# Substitutions in a nanobody against a DUF1508 domain-containing protein

Target, a DUF1508 domain-containing protein: MGKFAIKPTNDGKYMFNLIANNNQVICTSQTYTSVANCKVGAESVRKNCAVDVEDQTVEGYEVLKNPKYEMYTDAGGKYRFRLKASNGEIVAASQAYADKASCLKGIRSIGSHAPDAEIVVIEPEE

Starting nanobody, numbered sequentially along its chain: QVQLQESGGGLVQAGGSLRLSCAASGNTSSTNIMGWYRQAPGKEREFVAAIYDPTRTEYADSVKGRFTISRDNAKNTVYLQMNSLKPEDTAVYYCASLMYDYWGQGTQVTVSS

Computed backbone of the complex, before any changes:
Amino acid sequence: MGKFAIKPTNDGKYMFNLIANNNQVICTSQTYTSVANCKVGAESVRKNCAVDVEDQTVEGYEVLKNPKYEMYTDAGGKYRFRLKASNGEIVAASQAYADKASCLKGIRSIGSHAPDAEIVVIEPEE
Amino acid sequence: QVQLQESGGGLVQAGGSLRLSCAASGNTSSTNIMGWYRQAPGKEREFVAAIYDPTRTEYADSVKGRFTISRDNAKNTVYLQMNSLKPEDTAVYYCASLMYDYWGQGTQVTVSS
Repeated sequence: MGKFAIKPTNDGKYMFNLIANNNQVICTSQTYTSVANCKVGAESVRKNCAVDVEDQTVEGYEVLKNPKYEMYTDAGGKYRFRLKASNGEIVAASQAYADKASCLKGIRSIGSHAPDAEIVVIEPEE
Repeated sequence: QVQLQESGGGLVQAGGSLRLSCAASGNTSSTNIMGWYRQAPGKEREFVAAIYDPTRTEYADSVKGRFTISRDNAKNTVYLQMNSLKPEDTAVYYCASLMYDYWGQGTQVTVSS
């Protein structure tokens, strides 16, 4: 029931959001130069959505090999995650979360939505 | 690699306005998620605003209704319009690409009473 929504950016490039069943955005991609490349990025999220989480908020955390999730605190003290593919490219990044539990729920939400999510191309609204 | 350069800071009286600019160059695919942070003397850097896609923005509670983040992709530039400025808004303001943790050098904003 979730979807990868591909939409144009204002600069002639494309990006996607992974949208949960409740229409909340779970994660957001980098920009891509074509719809085709954007679809490849969405498939990378699907392929890698169940990888381990490197919890950088724990002192002395173990550094994991890619692909992985990285969970960290940003410079403003909020929790965020990003998903790295095997080549180190960030294929998805989260919104800010107030606490670690919510951030982890966001990661789990990718795992529950991405495997079956349809890739759709969204027309821009006027 | 992306380079970020802030501009538009300065001295302004309380109640006034400033518009900060952040020009991005280099690999702009890494600048889809952009943000503004600020750091006052003796304090930790804090979140101000972020822009995630053409229509999705996020603001710290302390700036909602006063600050607006926007972008002009043709210029690879992100803006922070700051209205109704208060002395507590005094800080160095930093532009950031949030996917890869790239940061600008900062621009000073000073709001006098």

All structures and binding changes described here are computed predictions, not measurements.

## Asn32 to Ser and Met99 to Arg

In the binder's CDR1, Asn32 hydrogen-bonds to the backbone of target Ser29 and lies against Gln30 and Thr31. In CDR3, Met99 nestles among target Ser29, Gln30, Ile90 and Ala93.

Substituting Ser and Arg makes predicted binding much weaker, so the starting design remains the running best. The mutant has no reliable pose. A charge may be unwelcome beside target Ile90, but either substitution could be responsible.

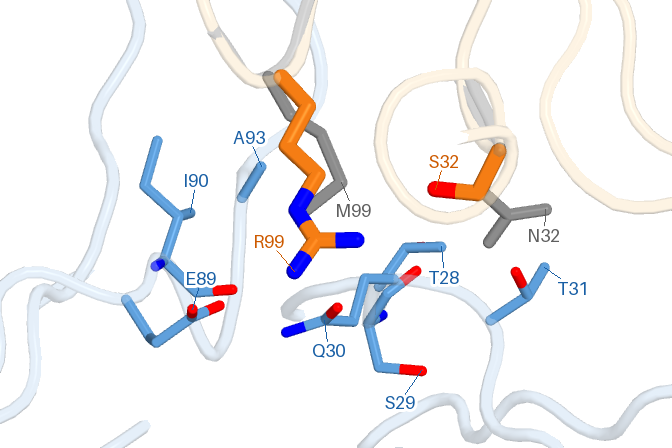
Met99 to Arg and Asn32 to Ser, overlaid on the earlier pose, with old side chains gray, new ones orange and target residues, including Ser29, Gln30 and Ile90, blue. In every panel, a dashed line is a polar contact in that particular model; a bond that most other predictions lack is treated as absent in the text.

## Asp53 to Gln

Asp53 in CDR2 forms a salt bridge with target Lys7, hydrogen-bonds to Asn17 and touches Met15.

Against the running best, the Gln mutant is predicted to be far worse. It cannot be placed with confidence, plausibly because the longer, neutral amide gives up the charge pairing.

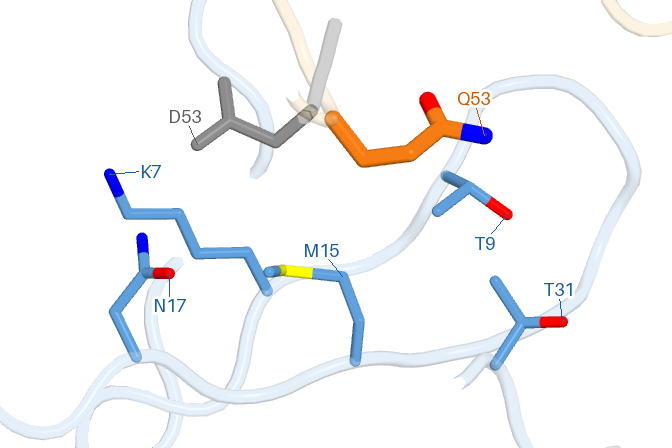
Asp53 to Gln beside target Lys7, Met15 and Asn17.

## Pro54 to Glu and Leu98 to Ile

Pro54 in CDR2 only grazes target Pro8, Thr9, Asn10 and Met15, while Leu98 in CDR3 rests against target Arg80.

With Glu and Ile in their places, affinity is expected to increase, and this mutant becomes the running best. Glu54 brushes target Asn10, and Ile98 keeps the Arg80 contact while its backbone hydrogen-bonds to target Tyr72. Binder Asp53 also gains packing against target Lys7. Both loops may settle more comfortably, although neither substitution can be credited alone.

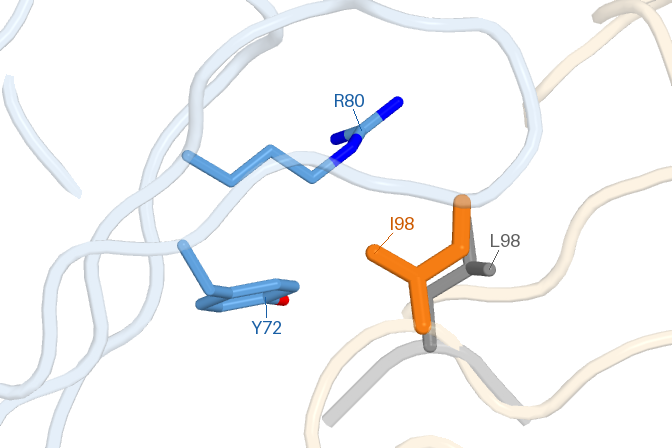
Leu98 to Ile beside target Tyr72 and Arg80.

## Ser30 to Arg

Ser30 in CDR1 has no lasting contact with the target.

Substituting Arg makes modelled binding stronger, and the change is carried forward. Arg30 forms a salt bridge with target Glu89. The likely advantage is that a long, positive side chain reaches an acidic group too distant for serine.

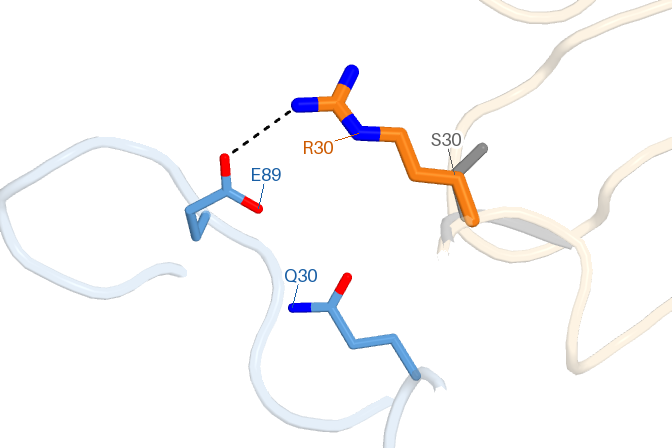
Ser30 to Arg near target Gln30 and Glu89.

## Tyr52 to Phe

Tyr52 in CDR2 lies against target Gln95 and hydrogen-bonds to Arg80 and the backbone of Ala96.

Compared with the running best, the Phe mutant is computed to be far worse. Its ring contacts target Ser94 and Gln95, but both hydrogen bonds disappear. Binder Glu58 takes up target Arg80 and Ala96 without making up the loss. Since Phe lacks only the hydroxyl, that group appears important.

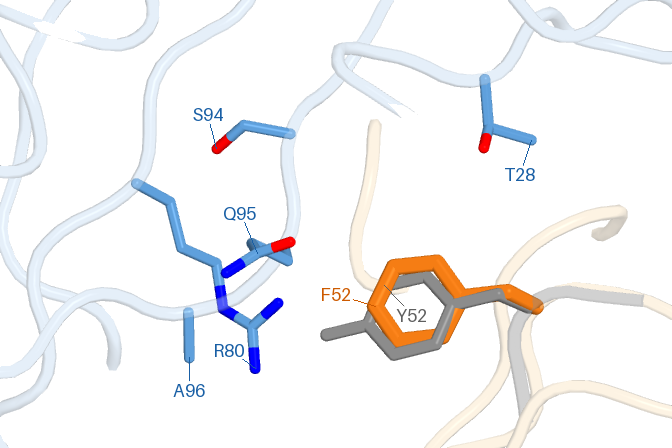
Tyr52 to Phe among target Arg80, Ser94, Gln95 and Ala96.

## Asp53 to Gln and Arg56 to Glu

Binder Asp53 engages target Lys7, Met15 and Asn17. Its CDR2 neighbour Arg56 leans on target Val25 and hydrogen-bonds to target Thr28.

If they become Gln and Glu, predicted affinity falls sharply. No dependable pose emerges. Gln53 is already damaging alone, so this pair says little about the charge reversal at position 56.

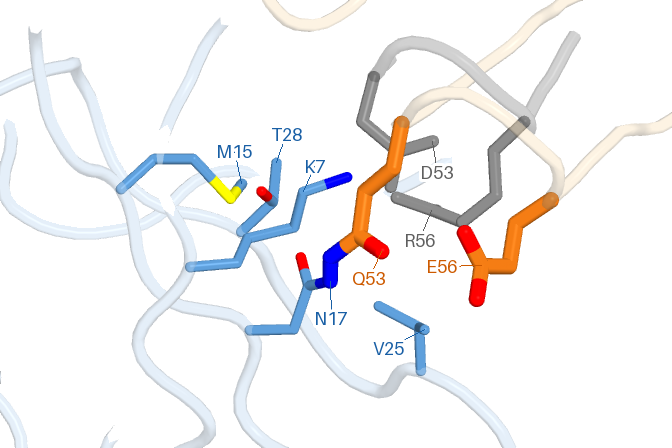
Asp53 to Gln and Arg56 to Glu near target Lys7, Asn17, Val25 and Thr28.

## Arg56 to Gly

This substitution removes the binder side chain that meets target Val25 and Thr28.

It makes predicted binding much weaker, and the placement of the nanobody becomes uncertain. Arginine probably contributes both a hydrocarbon stem for packing and a hydrogen-bonding tip. Glycine offers neither and may also loosen the loop.

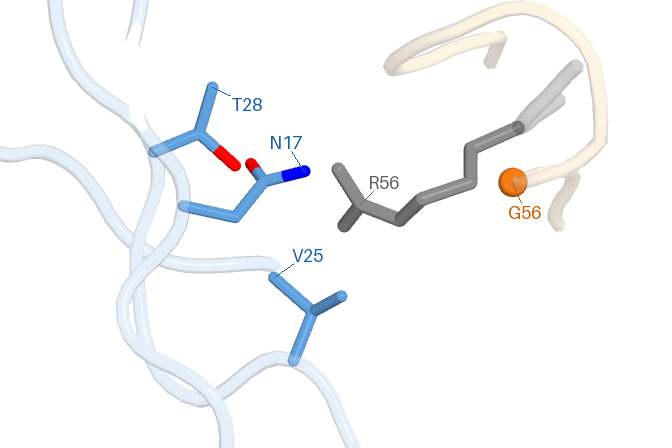
Arg56 to Gly beside target Asn17, Val25 and Thr28.

## Ser29 to Lys and Ile33 to Tyr

In CDR1, Ser29 shares a backbone-to-backbone hydrogen bond with target Thr31, and Ile33 sits against target Thr28.

Relative to the running best, the double mutant is predicted to fare far worse. It yields no trustworthy pose. The larger side chains may crowd the interface, but their effects cannot be separated.

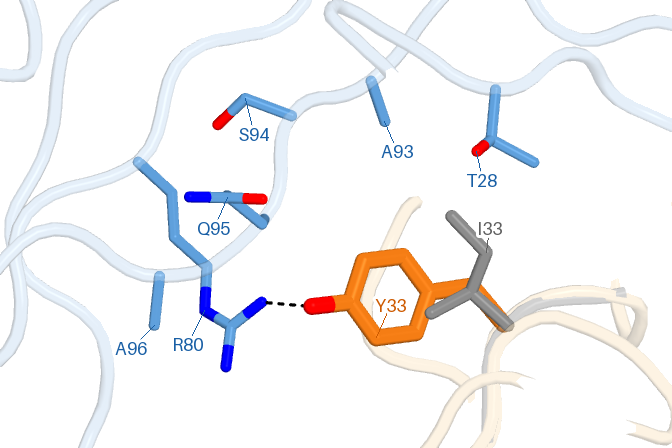
Ile33 to Tyr with target Thr28, Arg80 and Ala93 through Ala96.

## Tyr52 to Asp and Ile98 to Gly

Binder Tyr52 and Ile98 both contact target Arg80, and the tyrosine also reaches target Gln95 and Ala96.

With Asp and Gly here, affinity is expected to drop steeply. The binding geometry is unresolved. Although an acid could in principle pair with Arg80, the two substitutions probably remove too much packing surface.

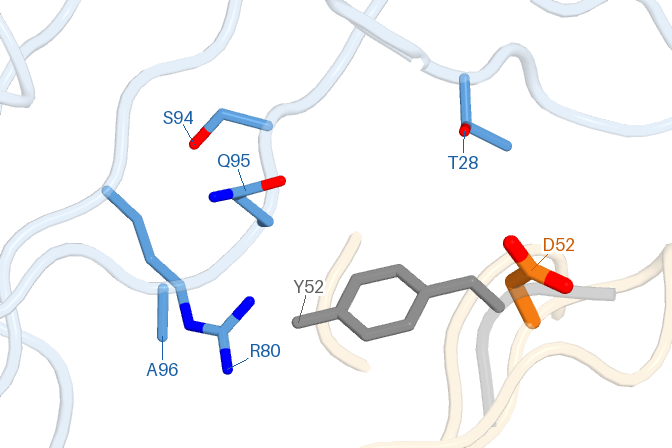
Tyr52 to Asp, overlaid on the earlier pose, near target Arg80, Gln95 and Ala96.

## Ser29 to Gly

Binder Ser29 holds target Thr31 through main-chain atoms.

Substituting Gly makes computed binding weaker. The hydrogen bond survives, so the contacts do not explain the loss. One possibility is that glycine's flexibility makes CDR1 more costly to hold in its bound shape.

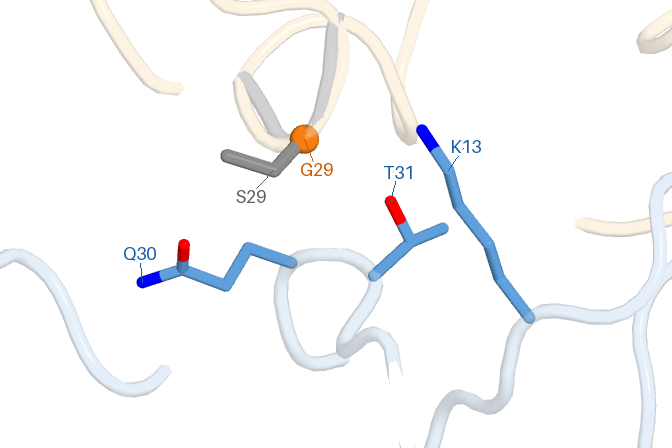
Ser29 to Gly near target Lys13, Gln30 and Thr31.

## Asn32 to His

Binder Asn32 hydrogen-bonds to the backbone of target Ser29 and touches Gln30 and Thr31.

Set beside the running best, the His mutant is predicted to be far worse. His32 contacts target Met15 and Thr31 but loses the hydrogen bond. Binder Asp53 parts from Met15, while binder Tyr100 gains a hydrogen bond to target Gln30. The ring seems too bulky for a site that suits a small amide.

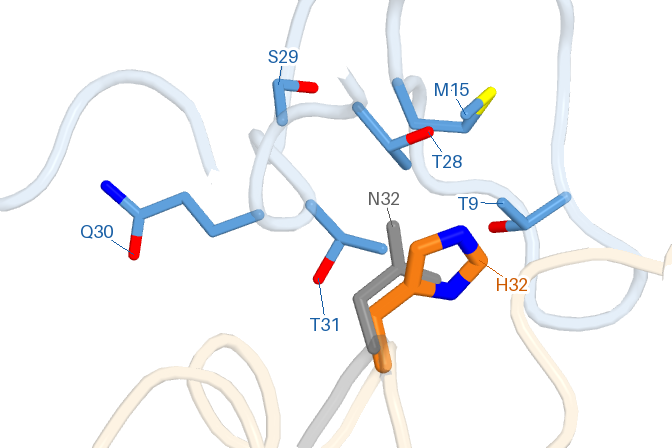
Asn32 to His among target Met15, Ser29, Gln30 and Thr31.

## Ser29 to Ala

This substitution removes the hydroxyl from binder Ser29, the backbone partner of target Thr31.

Affinity is expected to stay about the same, and the running best keeps Ser. The backbone bond persists. The hydroxyl therefore looks dispensable, and the contrast with glycine suggests that even a methyl group restrains the loop enough.

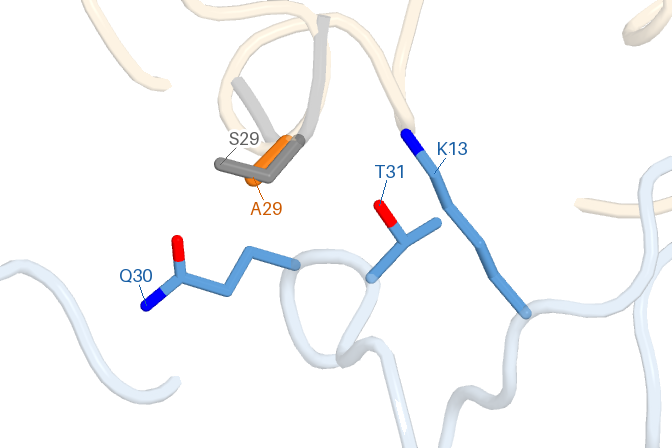
Ser29 to Ala near target Lys13, Gln30 and Thr31.

## Arg56 to Lys

Binder Arg56, which contacts target Val25 and Thr28, is exchanged for another positive residue.

The exchange makes modelled binding much weaker. Lys56 only skims target Val25 and Gln95, and the bond to Thr28 is gone. Charge alone appears insufficient: the site probably needs arginine's reach and its flat guanidinium group.

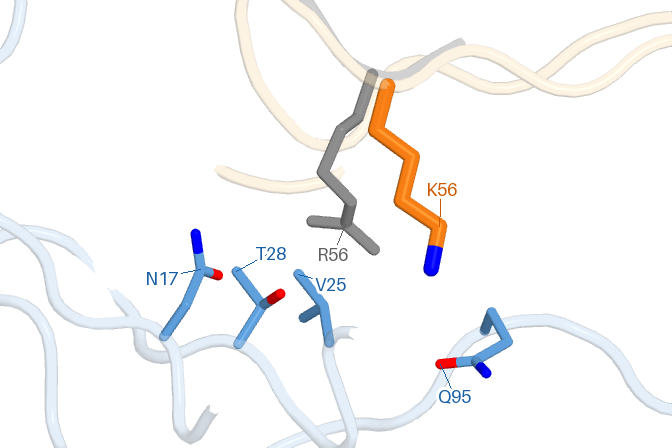
Arg56 to Lys beside target Val25, Thr28 and Gln95.

## Ser29 to Thr and Ile98 to Leu

Binder Ser29 pairs with the backbone of target Thr31, and binder Ile98 presses against target Arg80.

Against the running best, this mutant is predicted to be worse. Thr29 keeps the backbone bond and adds packing against Thr31, and binder Asn73 gains contact with target Asn10. Leu98, however, scarcely reaches target Tyr72 and Arg80. Looser packing there may explain the decline, although Thr29 could also contribute.

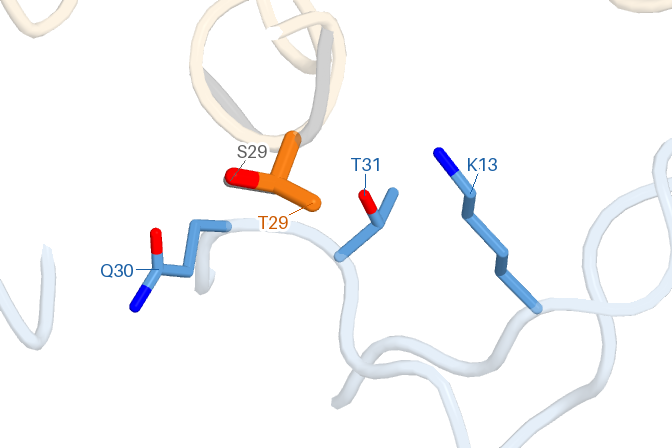
Ser29 to Thr near target Lys13, Gln30 and Thr31.

## Arg56 to Lys and Met99 to Phe

Binder Arg56 meets target Val25 and Thr28. Binder Met99 fits among target Ser29, Gln30, Ile90 and Ala93, with its backbone bonded to Arg82.

When they become Lys and Phe, predicted affinity decreases greatly. No convincing pose remains. Lys56 alone causes a large loss, so the effect of the rigid Phe ring is unknown.

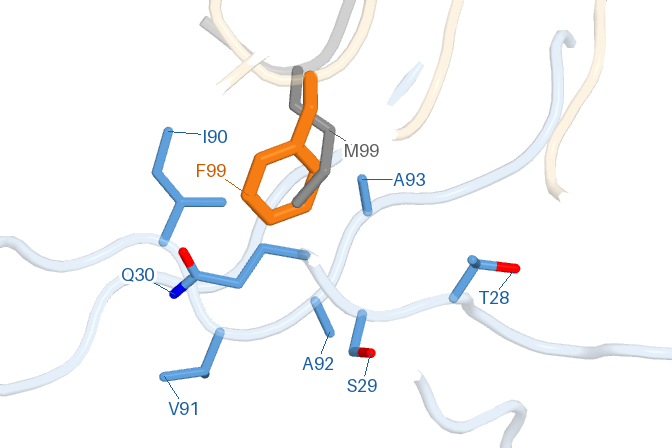
Met99 to Phe among target Ser29, Gln30, Ile90 and Ala93.

## Arg30 to Lys and Glu58 to Gln

Binder Arg30 pairs with target Glu89, while Glu58 in CDR2 makes only glancing contact with target Arg80 and Ala96.

Together, Lys and Gln leave predicted binding essentially unchanged, and neither is kept. Lys30 has no stable target contact, but Gln58 touches target Ala96 and hydrogen-bonds to its backbone. In the binder framework, Tyr37 gains a hydrogen bond to target Arg80, and Phe47 meets target Lys78. These gains may offset the lost salt bridge.

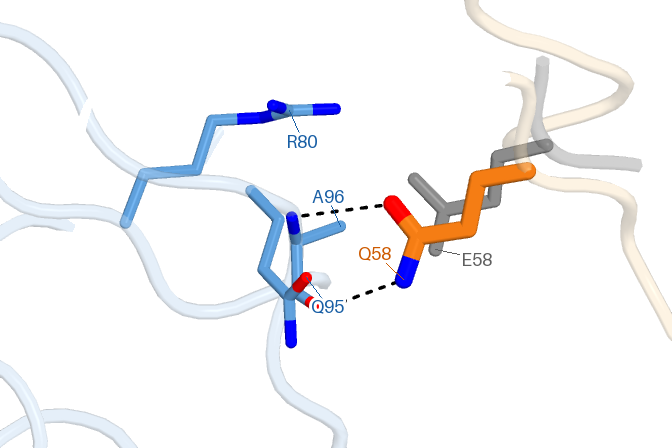
Glu58 to Gln beside target Arg80, Gln95 and Ala96.

## The final design and what the target favors

The best design overall carries Ser30 to Arg, Pro54 to Glu and Leu98 to Ile, and is predicted to bind far better than the start. In its confidently modelled interface, Glu54 hydrogen-bonds to target Asn10, and Ile98 contacts target Arg80 without the earlier bond to Tyr72.

Final sequence: QVQLQESGGGLVQAGGSLRLSCAASGNTSRTNIMGWYRQAPGKEREFVAAIYDETRTEYADSVKGRFTISRDNAKNTVYLQMNSLKPEDTAVYYCASIMYDYWGQGTQVTVSS

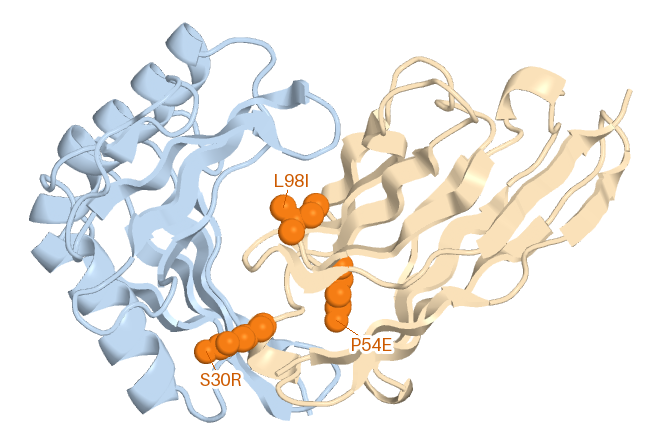
The final complex, with the target pale blue, the binder pale orange and the side chains that differ from the start as orange spheres.

The predictions favor precise polar chemistry in CDR2: Tyr52 with its hydroxyl for target Arg80 and Ala96, a short acid at 53 for target Lys7 and Asn17, and arginine at 56 for target Val25 and Thr28. In CDR1 they favor a small amide at 32 for the target backbone, Arg30 for target Glu89, and Ser or Ala at 29. Glu54 and Ile98 are supported as a pair, while the case for the binder's hydrophobic Ile33 and Met99 rests on their contacts and on double mutants.

The substitutions to avoid in the binder are glycine at 29 or 56, histidine at 32, and the seemingly mild Tyr52 to Phe, Asp53 to Gln and Arg56 to Lys, each of which removes a group that the target is predicted to engage.